Designing a minibinder against a CheW-like domain

An arginine stands out on a strand of the target, a CheW-like domain-containing protein from Nitrospirota, offering a positive charge beside a stretch of leucines. The binder is a 64-residue miniprotein. All structures here are computed, and every verdict on binding is a prediction drawn from the modelled interface, not a measurement.

Target sequence: MDEDTRFLILSLDGDSYALPISRLQEITVPRDIHKDDGLSTLFEGAVEYRGRPIPVLNPKKVLNLAGKPGGVLLVVKGAKGPLGVLADEVREIIESNQKPAPVPAGVMDRGIRVFRGLIRHKGELILLLNEDGLVQ

Starting binder: MSEALRRLREARRQHRAYARRRGRSRFVQEVLFAAAEELVETGSLTLSDVEEILEANPRLRPEN

Modelled complex:
Amino acid sequence: MDEDTRFLILSLDGDSYALPISRLQEITVPRDIHKDDGLSTLFEGAVEYRGRPIPVLNPKKVLNLAGKPGGVLLVVKGAKGPLGVLADEVREIIESNQKPAPVPAGVMDRGIRVFRGLIRHKGELILLLNEDGLVQ
Amino acid sequence: MSEALRRLREARRQHRAYARRRGRSRFVQEVLFAAAEELVETGSLTLSDVEEILEANPRLRPEN
Repeated sequence: MDEDTRFLILSLDGDSYALPISRLQEITVPRDIHKDDGLSTLFEGAVEYRGRPIPVLNPKKVLNLAGKPGGVLLVVKGAKGPLGVLADEVREIIESNQKPAPVPAGVMDRGIRVFRGLIRHKGELILLLNEDGLVQ
Repeated sequence: MSEALRRLREARRQHRAYARRRGRSRFVQEVLFAAAEELVETGSLTLSDVEEILEANPRLRPEN
């Protein structure tokens, strides 16, 4: 794949974020999240996905956002296998004809790690999540 | 300094003051401000674009 042009727009604490559609495996409801003491506090636990446990990340903890863990489970392709990501809502799927802008070099290392870039949509600047950077 | 950049820096200052008074994290907002400022500096955003972005993104506006 050369370049992603389709993005899922999701919400966290009332604001929009994006993920490339090419990284998304499933949108579902988080059920039976069980605690896993082998996971950092950034995770709500693990869920069964196609017969195997996968970690469930709460991006609000990574991004220092407020509110309860989201009620939508996004299963994404991670570098170490499928990863659950909790969102408050799925808002829309968009196609962007603009190349995502990079995160500026002067931003803290965490910002460069957790965001893949940003896109402009309907006047908003929407940060594109880096699913691999969210898990350190 | 361009008018667009002045507008962004004023909004950023106001947001920092607001967030400091409320004891709130500024992580996402600082990333967004830094990105917008760079886009203005490279000629990718006009003043009109900046005004639209600030209106469309409540998390970047200071509260009255």

The binder's second and third helices face the site, with its Asp49 and Glu52 pairing with that arginine, target Arg120. Each design swaps binder residues in the template, the best design so far, and is compared with it.

Design 1. Problem: What follows from Leu32Tyr in helix 2 and Asp49Gly in helix 3? Solution: The modelled interaction gets much weaker. Tyrosine keeps leucine's contacts with target Leu125 and Leu127 and adds a hydrogen bond, but glycine cannot form the salt bridge to Arg120. That loss may matter, though neither swap is tested alone.

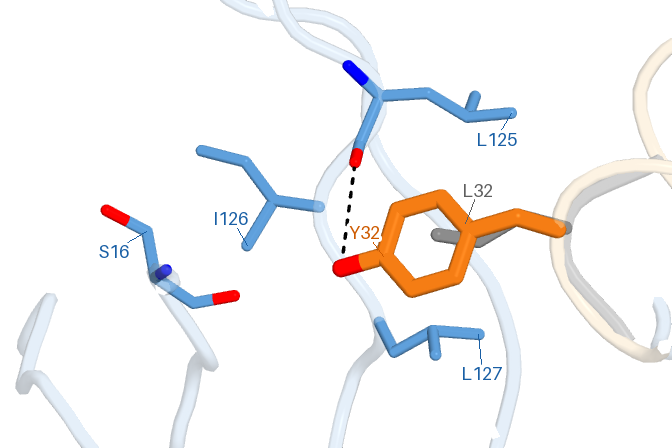
Leu32Tyr near target Leu125 and Leu127, with the old side chain gray, the new one orange and target residues blue. Each close-up shows one of several predicted models, with close polar atoms joined by dashes; some don't hold up in repeat predictions, and the text doesn't count them.

Design 2. Problem: How do Ala35Met in helix 2 and Arg59Val in the final loop fare? Solution: Predicted binding hardly changes. Methionine keeps alanine's contacts with target Pro104 and Leu118 and reaches Val103 and Gly117, while valine loses arginine's hydrogen bonds to Ser16 and Tyr17. Gain and loss may cancel, and the template stays.

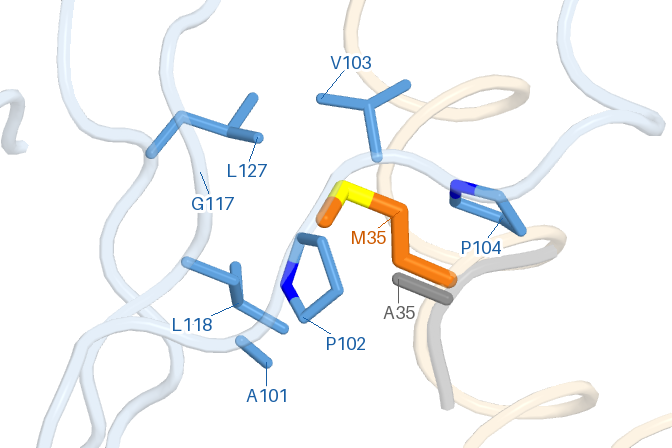
Ala35Met beside target Val103, Pro104 and Leu118.

Design 3. Problem: What if Glu38Gln and Glu52Asn remove a charge from each helix? Solution: The modelled interaction holds about level, so neither is kept. Glutamine still rests on target Pro104. Asn52 gives up the salt bridge to Arg120, suggesting that this pairing is dispensable while Asp49 remains.

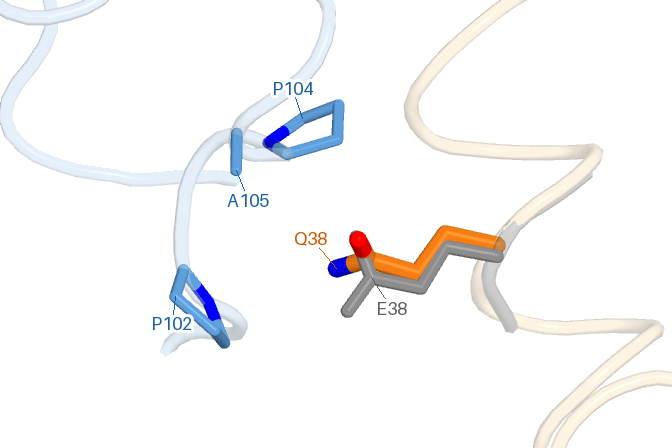
Glu38Gln beside target Pro104.

Design 4. Problem: What comes of Glu30Asp in helix 2 and Asn57Gln just past helix 3? Solution: The modelled interaction gets stronger, and both swaps enter the template. Position 30 has no lasting target contact either way. Asn57 touches target Glu124, but the longer glutamine also hydrogen-bonds to the Leu125 backbone, a likely source of the gain. Binder Arg59 shifts to pair with Asp13.

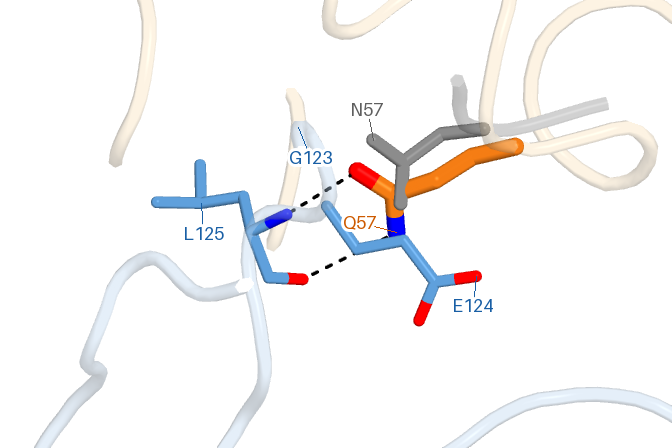
Asn57Gln beside target Glu124 and Leu125.

Design 5. Problem: How does helix 3 take Asp49Glu and Ile53Leu? Solution: Predicted binding weakens. Glutamate keeps the salt bridge to target Arg120 without aspartate's close packing, and binder Glu52 loses its own bridge. Leucine adds Glu124 to isoleucine's contact with Leu125. Fit against the arginine may matter as well as charge.

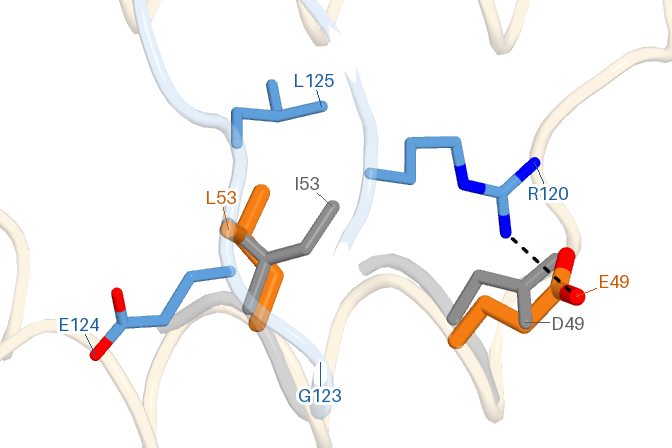
Ile53Leu and Asp49Glu near target Arg120, Glu124 and Leu125.

Design 6. Problem: What do Gln29Gly in helix 2 and Pro62Gly in the final loop do? Solution: They strengthen the modelled interaction and are carried forward. Neither position steadily touches the target before or after, and binder Val28 eases away from target Tyr17. The contacts do not explain the gain.

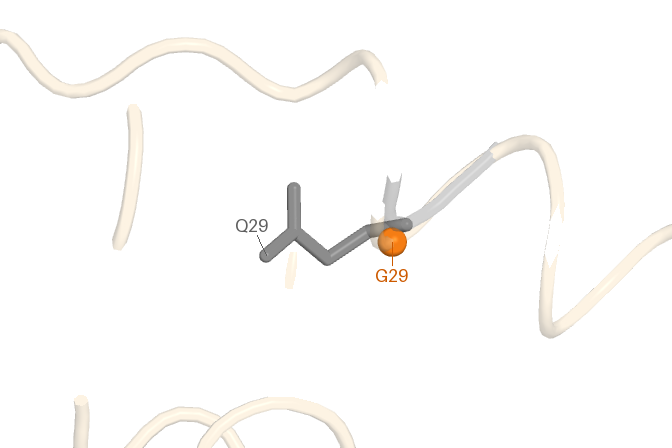
Gln29Gly, with no target residue close enough to draw.

Design 7. Problem: Where do Val28Ala and Glu38His in helix 2, plus Ala56Pro in helix 3, lead? Solution: The modelled interaction is much weaker, and the binder cannot be placed reliably. In the template, Glu38 rests on target Pro104, while Val28 and Ala56 only graze the target. Proline may disrupt its helix, but the new contacts are unknown.

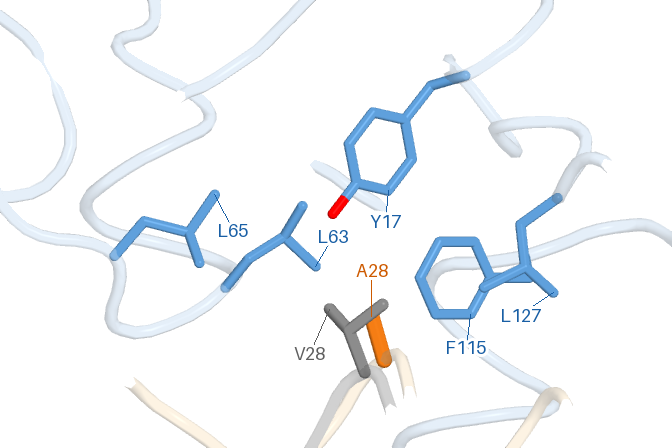
Val28Ala with target Tyr17, Leu63, Leu65 and Leu127.

Design 8. Problem: What happens with Phe27Val in helix 2 and Asp49Gly? Solution: Predicted binding falls sharply. The phenylalanine ring nestles among target Leu63, Met108, Arg110, Gly111, Val114 and Phe115, whereas valine reaches only Met108. Glycine again forfeits the Arg120 salt bridge, so either loss could be responsible.

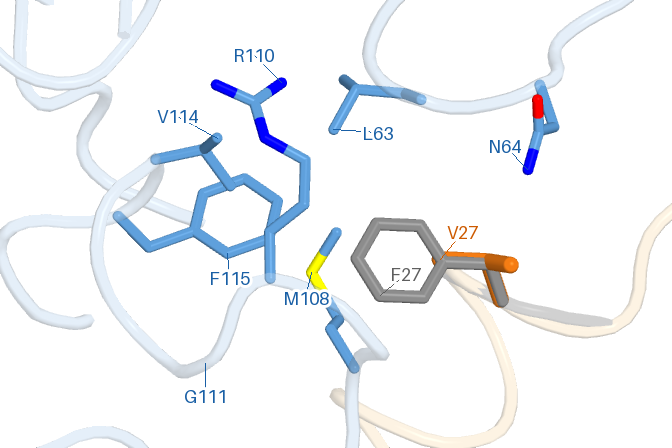
Phe27Val among target Leu63, Met108, Val114 and Phe115.

Design 9. Problem: How about Glu52Asp and Ala56Gln in helix 3, with Asn64Leu at the chain's end? Solution: A stronger modelled interaction makes this the template. Asp52 drops the bridge to target Arg120, but Gln56 lies against Gly123 and Glu124, and Leu64 against Gly14, where their predecessors only brush past. Binder Ser44 and Ile53 gain backbone hydrogen bonds to Arg120 and Gly123. The benefit may be shared.

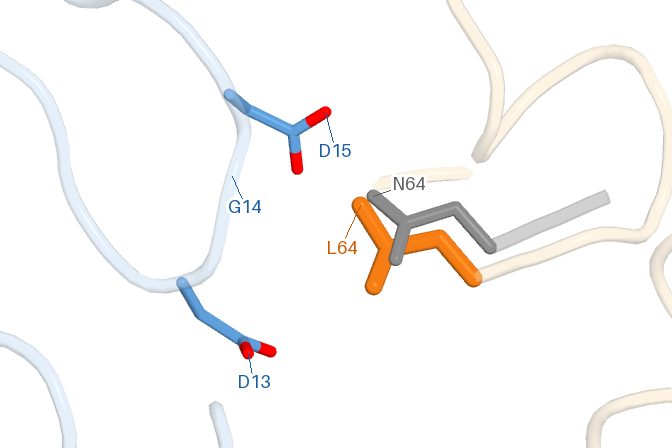
Asn64Leu near target Asp13, Gly14 and Asp15.

Design 10. Problem: What results from Phe27Arg and Ala34Ser in helix 2, with Asp49Glu? Solution: The modelled interaction gets weaker. Arginine leaves the ring's largely nonpolar pocket, a plausible cost of putting a charge there. Ser34 trades target Pro104 for Val107, and Glu49 again pairs with Arg120 without packing against it.

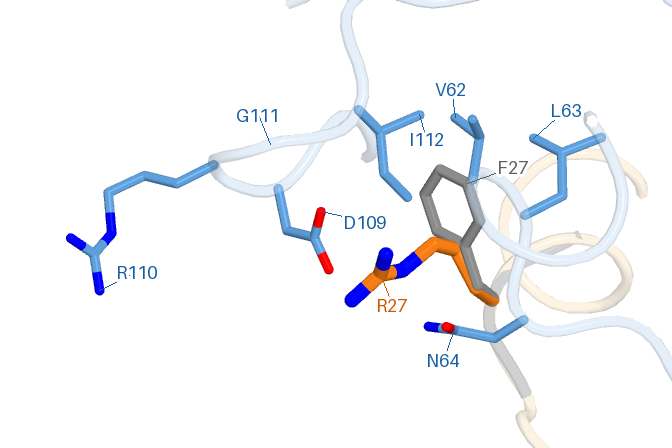
Phe27Arg near target Leu63, Asn64 and Arg110.

Design 11. Problem: What is the effect of Ala35Leu and Ile53Tyr, one on each helix? Solution: The modelled interaction weakens greatly. Both keep their contacts, with leucine adding target Val103 and tyrosine adding Glu124. However, binder Val31 loses Leu127 and Asp49 loosens against Arg120, so the added bulk may displace the helices.

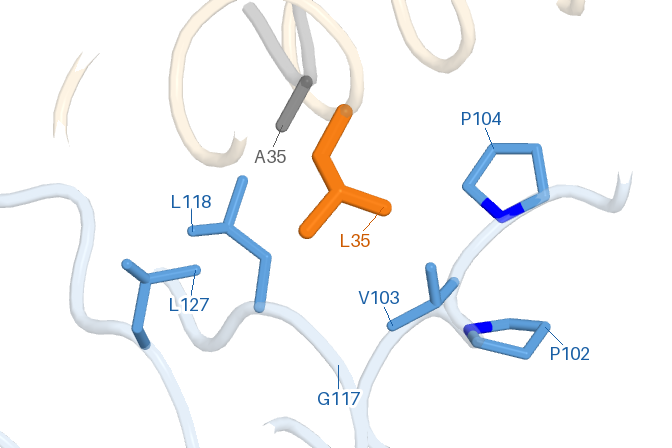
Ala35Leu beside target Val103, Pro104 and Leu118.

Design 12. Problem: How do Ala34Val, Gln56Ser and Gln57Arg play out? Solution: Predicted binding declines. Valine extends from target Pro104 to Gly106 and Val107, while the shorter serine loses Gly123. Arg57 turns from the Leu125 backbone to a salt bridge with Asp15, and binder Arg59 stops packing there. The new pairing apparently does not offset the losses.

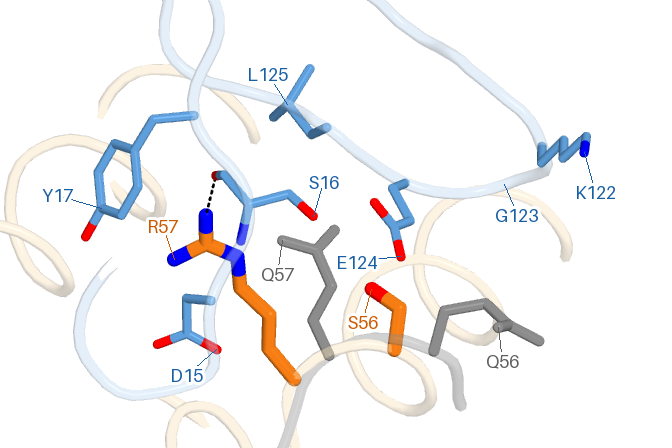
Gln57Arg and Gln56Ser near target Asp15, Glu124 and Leu125.

Design 13. Problem: What about the loop swaps Arg24Trp, Leu45Asp and Arg59His? Solution: The modelled interaction becomes far weaker. Position 24 goes from marginal contact to none that lasts. Asp45 replaces leucine's packing on target Arg120 with a salt bridge, but binder Ser44 and Asp49 loosen there. Mostly neutral histidine hydrogen-bonds to Asp15, forfeiting arginine's bridges to Asp13 and Asp15, which probably contributes.

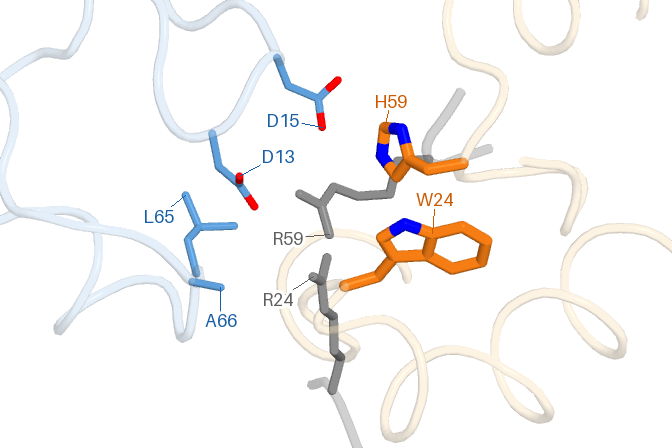
Arg59His and Arg24Trp with target Asp13, Asp15 and Ala66.

Design 14. Problem: What do Leu32Gln and Gln57Asn bring? Solution: They bring a large drop in predicted binding. Polar Gln32 hydrogen-bonds to the backbone of target Leu125 but stops packing against that residue. Asn57 seems too short to keep its own bond to that backbone, consistent with design 4.

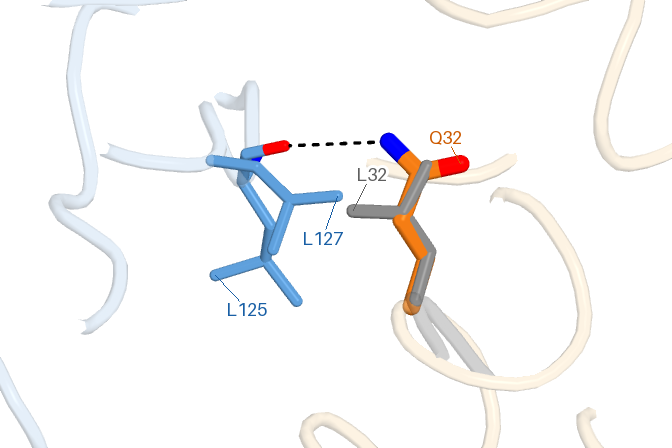
Leu32Gln beside target Leu125 and Leu127.

Design 15. Problem: How do Phe27Trp, Gln57Ile and Arg59Tyr fare together? Solution: The modelled interaction gets much weaker. Tryptophan keeps the pocket contacts and adds a hydrogen bond to target Leu63. Ile57 and Tyr59 lose all steady contact, including the Leu125 bond and the aspartate bridges. The loop is the likelier cause, leaving tryptophan's merit unresolved.

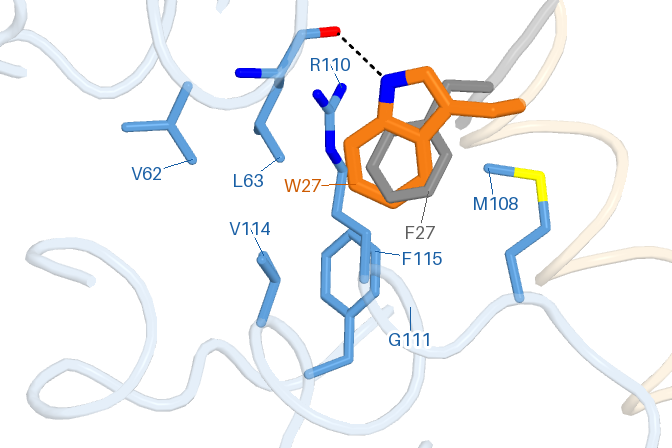
Phe27Trp among target Leu63, Val114 and Phe115.

Design 16. Problem: What follows from Ala36Lys in helix 2 and Asp49Gln? Solution: Predicted binding is far weaker, with no dependable model of the complex. Lysine puts a long, charged chain where alanine skims target Leu125, and glutamine removes the charge facing Arg120. Either could be at fault.

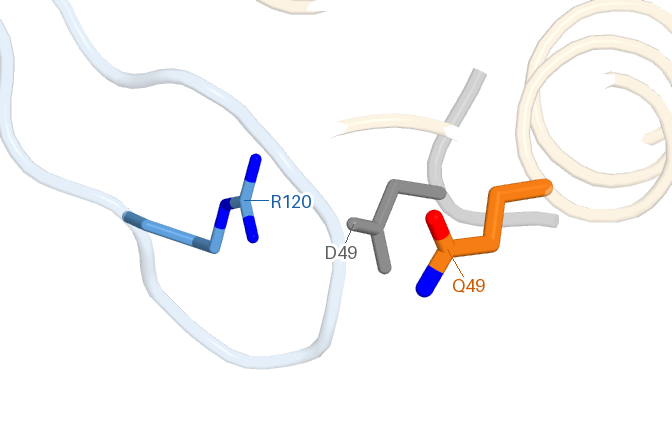
Asp49Gln with target Arg120.

Design 17. Problem: What happens with Ser44Glu and Arg59Asn, both in loops? Solution: The modelled interaction weakens. Despite its charge, Glu44 scarcely meets target Arg120 and loses the backbone hydrogen bond. Asn59 stays against Asp15 but cannot form salt bridges. Both losses plausibly count.

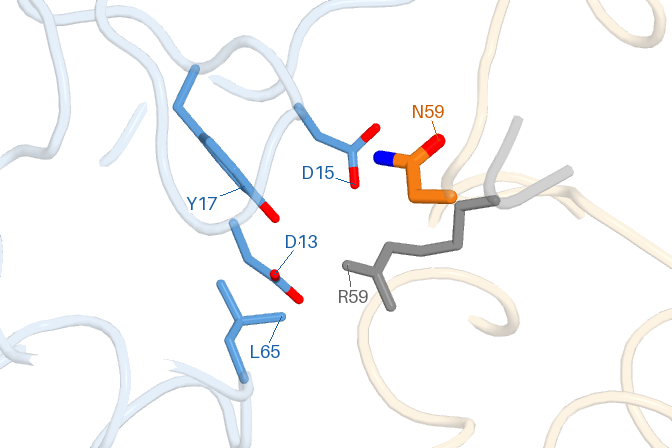
Arg59Asn near target Asp13 and Asp15.

Design 18. Problem: What comes of Ala35Ile and Gln57Asp? Solution: The modelled interaction is greatly weakened. Isoleucine adds target Val103, but binder Val31 loses Leu127, as with Leu35. Asp57 gives up the Leu125 hydrogen bond and sits near the negative Glu124, where repulsion is likely.

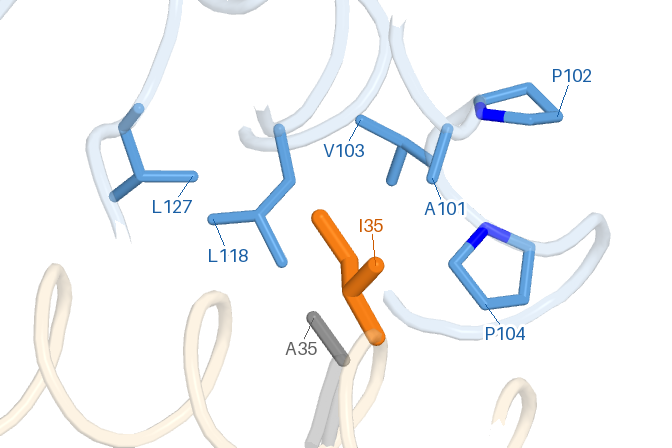
Ala35Ile beside target Val103, Pro104 and Leu118.

Design 19. Problem: Where do Phe27Ser and Gln56Ala leave the binder? Solution: Predicted binding drops steeply. Alanine still touches target Gly123 and Glu124, but small, polar serine meets only Met108. The vacated pocket is the likelier cause, although backbone hydrogen bonds from binder Ser44 and Ile53 also vanish.

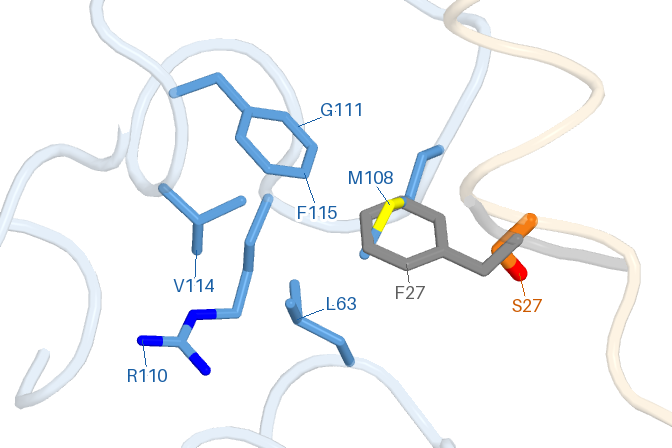
Phe27Ser among target Leu63, Met108 and Phe115.

The best overall is design 9, which carries Gln29Gly, Glu30Asp, Glu52Asp, Ala56Gln, Asn57Gln, Pro62Gly and Asn64Leu. Its modelled interaction is much stronger than the starting binder's, and its interface is predicted with confidence.

Final binder: MSEALRRLREARRQHRAYARRRGRSRFVGDVLFAAAEELVETGSLTLSDVEDILEQQPRLRGEL

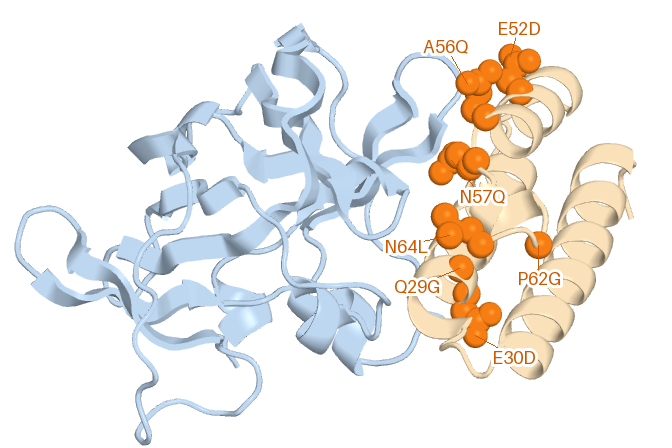
The final complex, with the target pale blue, the binder pale orange and side chains that differ from the start as orange spheres.

What does this target want? Since every design combines swaps, the lessons for single positions are inferences. On the binder's helix 2, the predictions favor phenylalanine at 27 in the pocket by target Leu63, Val114 and Phe115, nonpolar Val31 and Leu32 over Leu127, and alanine at 35 against Pro104 and Leu118, where flexible methionine also seems tolerated.

Along the target's strand, they favor aspartate at binder position 49 against Arg120, with isoleucine at 53 and glutamines at 56 and 57 following Gly123 to Leu125. Position 52 needs no salt bridge. Once Gln57 is present, arginine at 59 is favored for pairing with target Asp13 and Asp15.

The predictions argue against small or charged residues at 27, polar ones at 32, bulky branched ones at 35, a longer or uncharged residue at 49, and negative charge at 57. They favor keeping these contacts together over gaining a new one at their expense.